Redesigning an antibody against LAMTOR5

The target is human Ragulator complex protein LAMTOR5: MEATLEQHLEDTMKNPSIVGVLCTDSQGLNLGCRGTLSDEHAGVISVLAQQAAKLTSDPTDIPVVCLESDNGNIMIQKHDGITVAVHKMAS

The starting antibody Fv, numbered sequentially along each chain, is: VH: QVQLVQSGAEVKKPGASVKVSCKASGYTSDISFIHWVRQAPGQGLEWMGRILPKFGVTKYAPRLQDRVTMTRDTSTSTVYMELSSLRSEDTAVYYCARLDDTPHEYWGQGTTVTVSS VL: DVVMTQSPLSLPVTLGQPASISCKSSQSLLIPGLDPSLNWFQQRPGQSPRRLIYWVSDRDSGVPDRFSGSGSGTDFTLKISRVEAEDVGVYYCMQSLGGLSTFGQGTRLEIK

Computed backbone of the complex, before any changes:
Amino acid sequence: MEATLEQHLEDTMKNPSIVGVLCTDSQGLNLGCRGTLSDEHAGVISVLAQQAAKLTSDPTDIPVVCLESDNGNIMIQKHDGITVAVHKMAS
Amino acid sequence: QVQLVQSGAEVKKPGASVKVSCKASGYTSDISFIHWVRQAPGQGLEWMGRILPKFGVTKYAPRLQDRVTMTRDTSTSTVYMELSSLRSEDTAVYYCARLDDTPHEYWGQGTTVTVSS
Amino acid sequence: DVVMTQSPLSLPVTLGQPASISCKSSQSLLIPGLDPSLNWFQQRPGQSPRRLIYWVSDRDSGVPDRFSGSGSGTDFTLKISRVEAEDVGVYYCMQSLGGLSTFGQGTRLEIK
Repeated sequence: MEATLEQHLEDTMKNPSIVGVLCTDSQGLNLGCRGTLSDEHAGVISVLAQQAAKLTSDPTDIPVVCLESDNGNIMIQKHDGITVAVHKMAS
Repeated sequence: QVQLVQSGAEVKKPGASVKVSCKASGYTSDISFIHWVRQAPGQGLEWMGRILPKFGVTKYAPRLQDRVTMTRDTSTSTVYMELSSLRSEDTAVYYCARLDDTPHEYWGQGTTVTVSS
Repeated sequence: DVVMTQSPLSLPVTLGQPASISCKSSQSLLIPGLDPSLNWFQQRPGQSPRRLIYWVSDRDSGVPDRFSGSGSGTDFTLKISRVEAEDVGVYYCMQSLGGLSTFGQGTRLEIK
């Protein structure tokens, strides 16, 4: 049986450093989330990914947005039709 | 070259189901949405739904959600659209398409489904 | 449901002249910080549809620069600066707000 998005999100959360995960489509529609990232973050995360992609002239050079704070790192990257955000606590 | 190749034409009776396949050949991403669009004879385009092949995430047009199911087989790079409880107004050409927010789009060749008694 | 209304439904044009097709949505497609997901498609007789424009104004690969898109909110326009014989066909707009797409009813472009 092929894994669902929900199964992939649960597997991602098994890493003890990961405290949140969110997957959106290109327009900020929440496709699934766990932990510290929720529906209310989907829009902002999508905007950050789309705006960051405009900093490069090469469409194959997809940037990773890393937001570093006292609450760890949020890493955001666009992958074709979806955007993935992962919240990791610092070790 | 990326191609979307659909299964062949089908003739069905009212009340039956049809399952149309759409196989990606060449190099394509399974995290790009595949859309299903149909067109009845002499009519415009009607969006039926979309599927994200890697995860099986779907969204269906509300008008069809009770009768349409989209599934995938990532090992063969194939998605499926199944429409149940067929009626004569379901007679149409059914297309699959990869429609990302990037400069590369791809359409299948279309699958004619004829529903007649 | 978001209804997309195209005008005109039939568009006879003289070769070499400009053409303009309007598409209006029943509700705003604005998402703050993002371009609306508003696409334009061309369908030539007997063929699969072909995307011309995505994100309101971005031309797809291989689409001539005589095609341009514009608009915001509820009002969107496809323009052809100089119509060529190969442009004959039906043109559709499509929106995808909330992951639910809907097409306009189509505009048939013909050479008069």

All structures and binding effects here are computed, and none has been checked by experiment.

How does binding shift, if at all, with V to M at heavy-chain position 57 and L to Y at light-chain position 97? It is predicted to weaken. Methionine keeps valine's contact with target L5 and also reaches target L31, while tyrosine gives up leucine's faint touch on target Q27. Elsewhere, heavy-chain T74 loses its backbone hydrogen bond to target E2. Either replacement could be responsible, and the starting design remains the template, the best design so far, on which each round builds.

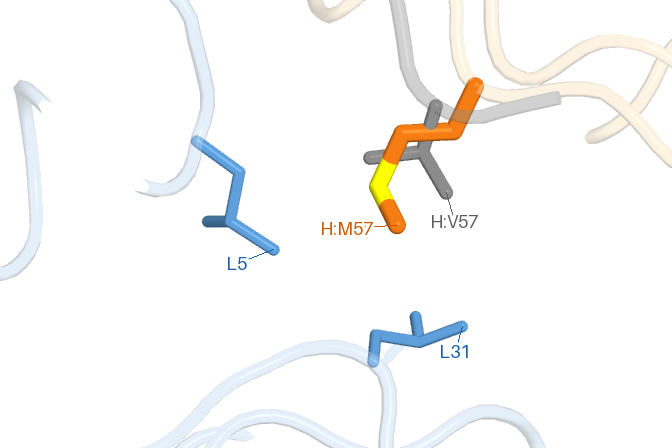
V to M at heavy-chain position 57, with the old side chain in gray, the new one in orange, and target L5 and L31 in blue. Here and below, any dashes link polar atoms that lie close in one sampled model; the discussion ignores those that don't recur across predictions.

Does F to Y at heavy-chain position 55 make a better binder? No, the prediction is about equal. Both rings rest against target L5 and H8, and tyrosine adds contact with target T4 and a hydrogen bond to that histidine. The bond may only repay the cost of taking the hydroxyl out of water. The template keeps phenylalanine.

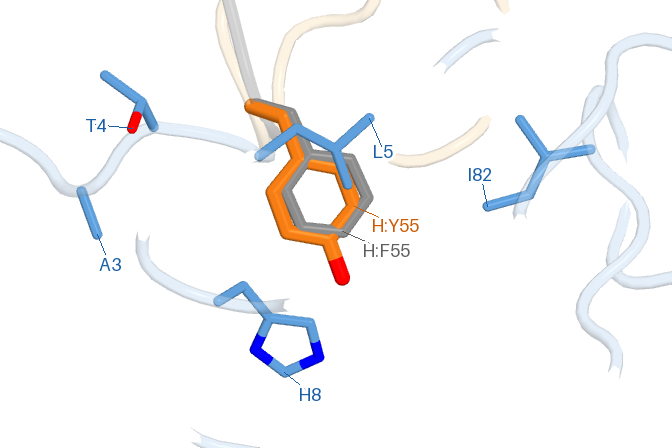
F to Y at heavy-chain position 55, beside target T4, L5 and H8.

Is binding tighter or looser with L to Y at light-chain position 34? It is predicted to be far looser. Leucine nestles among target Q27, V47 and Q50, whereas with tyrosine the antibody sits differently and the ring only grazes target N15, I18 and K88. The original niche probably cannot hold the larger side chain.

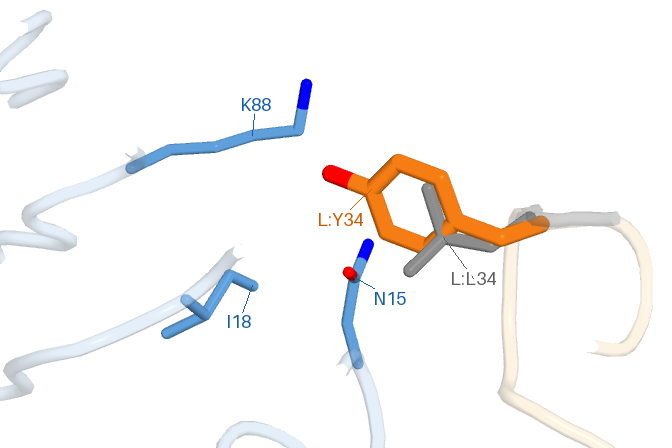
L to Y at light-chain position 34, with the template overlaid on the variant's pose, near target N15, I18 and K88.

What happens when F to Y at heavy-chain position 55 comes with G to D at heavy-chain position 56? Predicted binding falls. Tyrosine still lies against target L5 and H8, and aspartate brushes target T4 where glycine had no lasting contact. Heavy-chain T74 again loses its backbone bond to target E2. Since tyrosine alone is neutral, suspicion falls on the aspartate, which may restrict a loop that needs glycine's flexibility.

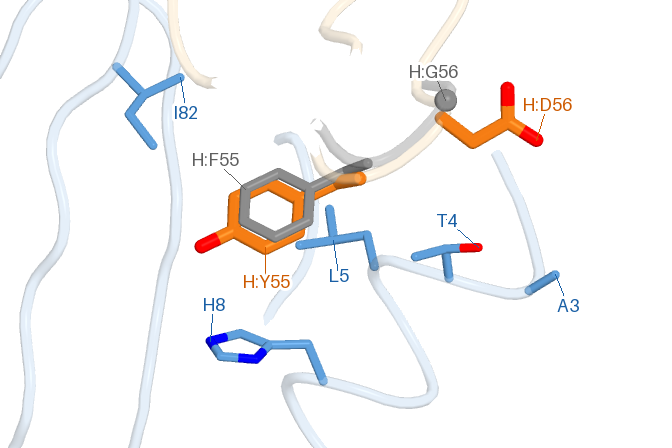
F to Y at heavy-chain position 55 and G to D at 56, near target T4, L5 and H8.

Do S to Y at heavy-chain position 32 and G to D at light-chain position 99 improve on the template? No, binding is predicted to be far worse. The serine originally skims target D80 and G81, and the glycine skims target D25 and L29. The variant cannot be placed reliably on the target, so crowding by the ring and repulsion from target D25 are only guesses.

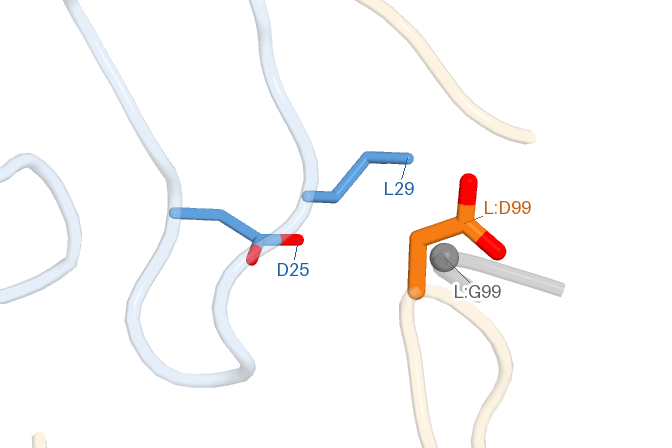
G to D at light-chain position 99, with target D25 and L29.

Does G to W at light-chain position 33 tighten or loosen the grip? It loosens it greatly, by prediction. Glycine's backbone hydrogen-bonds to target Q51, and with tryptophan no dependable binding arrangement emerges. This loop likely needs glycine's small size or its freedom to bend.

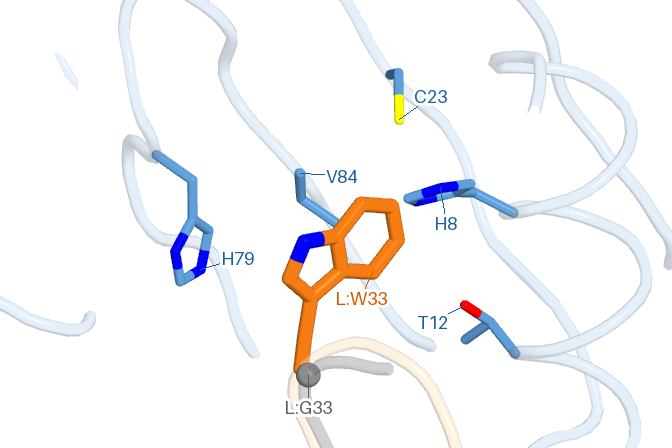
G to W at light-chain position 33, with the template overlaid on the variant's pose, near target H8, T12 and H79.

Which way does binding move with F to Y at heavy-chain position 55 and H to K at heavy-chain position 104? It is expected to stay about level. Tyrosine again adds target T4 and a hydrogen bond to target H8. Lysine just reaches target T60, where histidine had no regular partner, and that seems too little to matter. The template is unchanged.

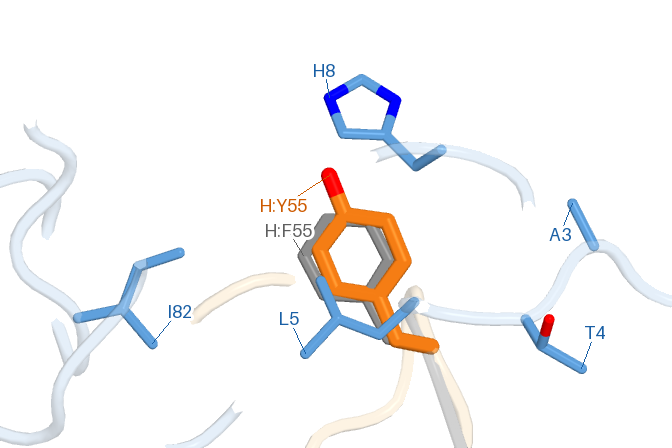
F to Y at heavy-chain position 55, among target T4, L5, H8 and I82.

Is the antibody better with F to P at heavy-chain position 55 and S to L at light-chain position 96? No, it is predicted to bind worse. Proline touches target T4 and L5 but loses the ring's contact with target H8, and heavy-chain hydrogen bonds to target D80 and G81 disappear. Leucine presses on target Q27 more than serine does. The heavy-chain losses are a plausible cause, though this round cannot separate the two replacements.

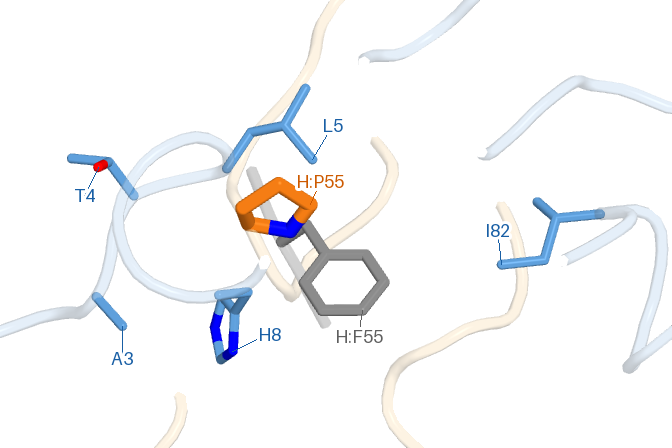
F to P at heavy-chain position 55, with target T4, L5 and H8.

Is the variant with I to N at light-chain position 31 a tighter or a looser binder? It is predicted to be tighter, and it becomes the template. Isoleucine simply leans on target Q27, while asparagine hydrogen-bonds to that residue's backbone. Nearby, light-chain L34 gains contact with target S46. An amide appears to suit this polar target loop better than a hydrocarbon does.

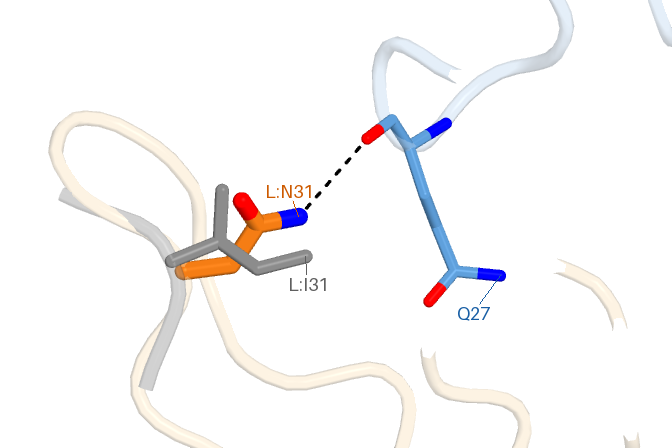
I to N at light-chain position 31, next to target Q27.

How does binding respond to I to L at heavy-chain position 31? Predicted binding rises, and this replacement joins the template. Both residues make a backbone hydrogen bond with target G81 and touch target H79, but leucine sheds contacts with target D80 and I82. Light-chain W55 also picks up target Q50. These contacts do not clearly explain the gain.

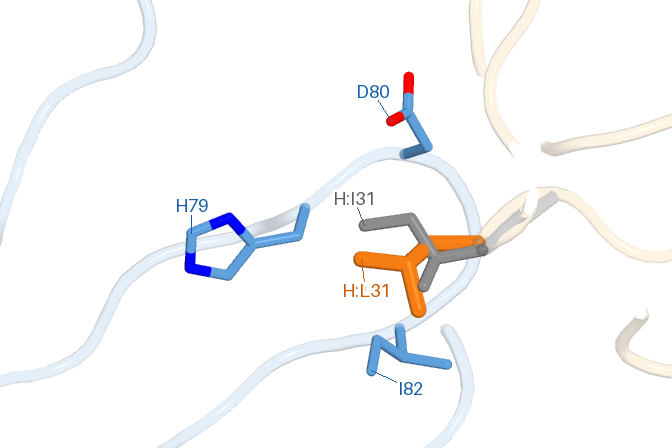
I to L at heavy-chain position 31, with target H79, D80 and I82.

Does L to S at heavy-chain position 31 beat the template? No, the two are predicted to bind about equally, so leucine stays. Serine touches target I82 instead of H79 and preserves the backbone bond with target G81. This suggests that a large hydrophobic side chain is not essential here.

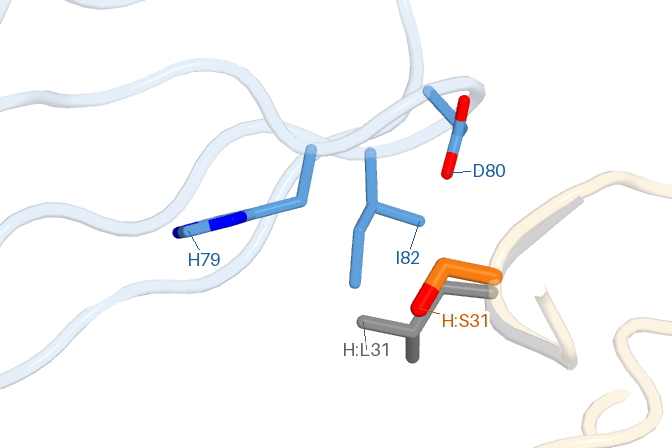
L to S at heavy-chain position 31, with target H79, D80 and I82.

Is binding tighter or looser with D to N at light-chain position 58 and D to S at light-chain position 60? It is computed to be slightly tighter, and both replacements are carried forward. Neither position holds a contact with the target before or after. Removing two negative charges might ease long-range repulsion from the target's acidic residues.

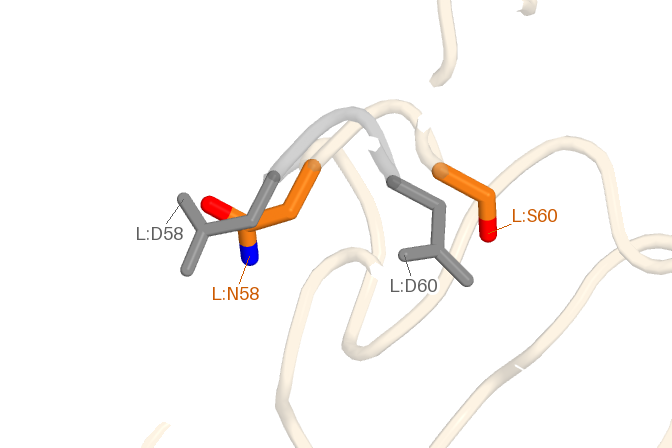
D to N at light-chain position 58 and D to S at 60, with no target residue near enough to draw.

What is the effect of L to G at heavy-chain position 31 together with L to D at light-chain position 30? Predicted binding slips slightly. Glycine retains the backbone bond with target G81, and the light-chain position stays clear of the target with either residue. A floppier loop or the added charge could be responsible, but the contacts do not settle it.

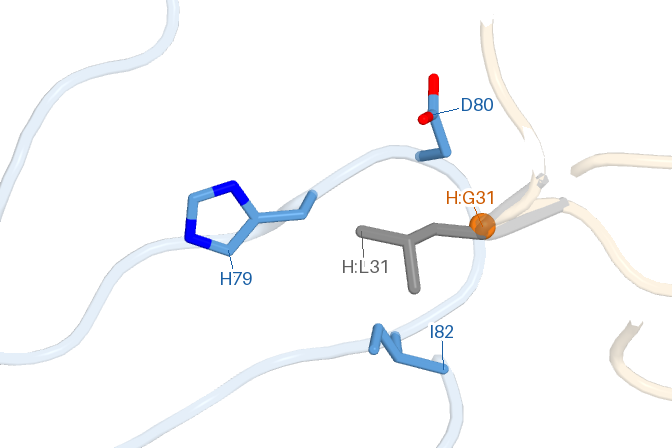
L to G at heavy-chain position 31, with target H79, D80 and I82.

Would D to L at light-chain position 35 give a better binder? No, the prediction is worse. Aspartate lightly touches target Q27 and Q50, and leucine only the former. Light-chain W55 comes away from target S26 and Q27, and heavy-chain D101 trades its salt bridge with target K78 for a hydrogen bond to target S26. The replaced aspartate may help indirectly, by holding its surroundings in shape.

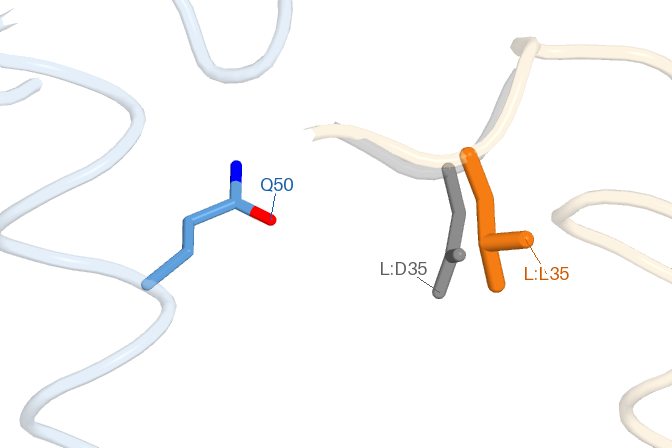
D to L at light-chain position 35, near target Q50.

Do L to Y at heavy-chain position 31 and F to Y at heavy-chain position 55 tighten or loosen binding? They are predicted to loosen it. The first tyrosine keeps the bond with target G81 and adds contact with target H79 and I82, while the second covers target T4, L5 and H8 just as phenylalanine now does. Given the earlier neutral result at position 55, the bulky ring at 31 is the likelier cause, despite its extra contacts.

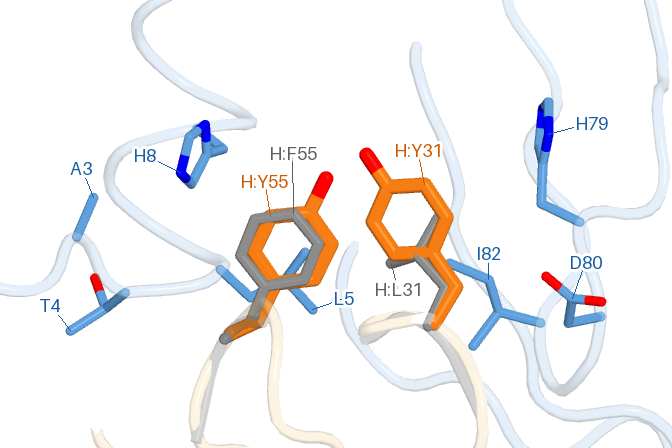
L to Y at heavy-chain position 31 and F to Y at 55, with target L5, H8, H79 and I82.

How does binding shift with F to I at heavy-chain position 55? It is predicted to drop. Isoleucine still meets target L5 and H8 and gains a backbone hydrogen bond with the former, but loses target T4. A flat ring probably covers this patch better than a branched side chain.

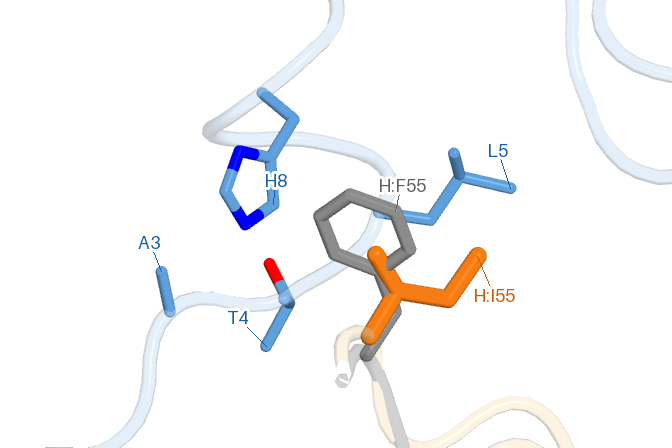
F to I at heavy-chain position 55, with target T4, L5 and H8.

Is D to E at heavy-chain position 101 an improvement? No, predicted binding is about the same, and aspartate stays. The longer glutamate exchanges a salt bridge with target K78 for a hydrogen bond and close contact with target S26. Elsewhere, a hydrogen bond to target D80 appears while others to target Q27 and Q51 vanish, so gains and losses may cancel.

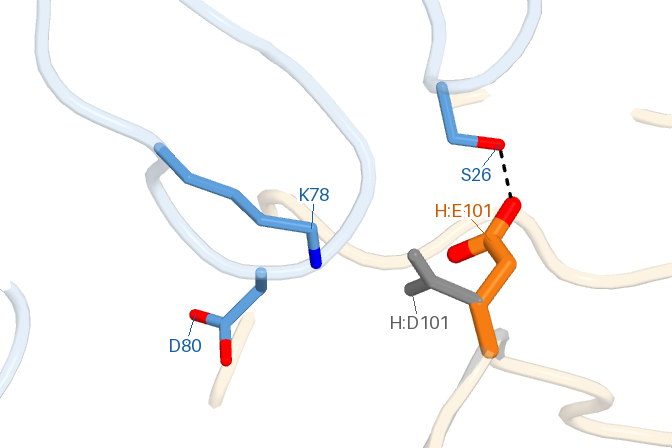
D to E at heavy-chain position 101, with target S26, K78 and D80.

The best design overall carries I to L at heavy-chain position 31 and, in the light chain, I to N at position 31, D to N at 58 and D to S at 60. It is predicted to bind far better than the start, with a confidently modelled interface.

Its sequence is: VH: QVQLVQSGAEVKKPGASVKVSCKASGYTSDLSFIHWVRQAPGQGLEWMGRILPKFGVTKYAPRLQDRVTMTRDTSTSTVYMELSSLRSEDTAVYYCARLDDTPHEYWGQGTTVTVSS VL: DVVMTQSPLSLPVTLGQPASISCKSSQSLLNPGLDPSLNWFQQRPGQSPRRLIYWVSNRSSGVPDRFSGSGSGTDFTLKISRVEAEDVGVYYCMQSLGGLSTFGQGTRLEIK

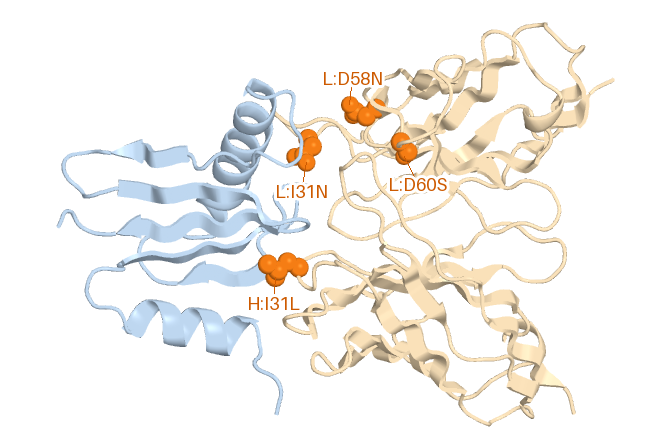
The final complex, with the target in pale blue, the antibody in pale orange and the replaced side chains as orange spheres.

On the heavy chain, the predictions favor an aromatic ring at position 55 against target T4, L5 and H8, with tyrosine offering no advantage over phenylalanine. Position 31 bonds to target G81 through its backbone and does best with leucine or serine, while position 101 accepts either acidic residue. The modelled interface also includes heavy-chain R50 paired with target D25, and heavy-chain R72 and T74 against target E2, though no round tests these.

On the light chain, the predictions favor a hydrogen-bonding amide at position 31 facing target Q27, glycine at 33, leucine at 34 against the target helix, and aspartate at 35. Dropping the acidic pair at 58 and 60 appears to help a little. The clearest thing to avoid is a large aromatic at light-chain position 33 or 34, along with the pairing of tyrosine at heavy-chain position 32 and aspartate at light-chain position 99.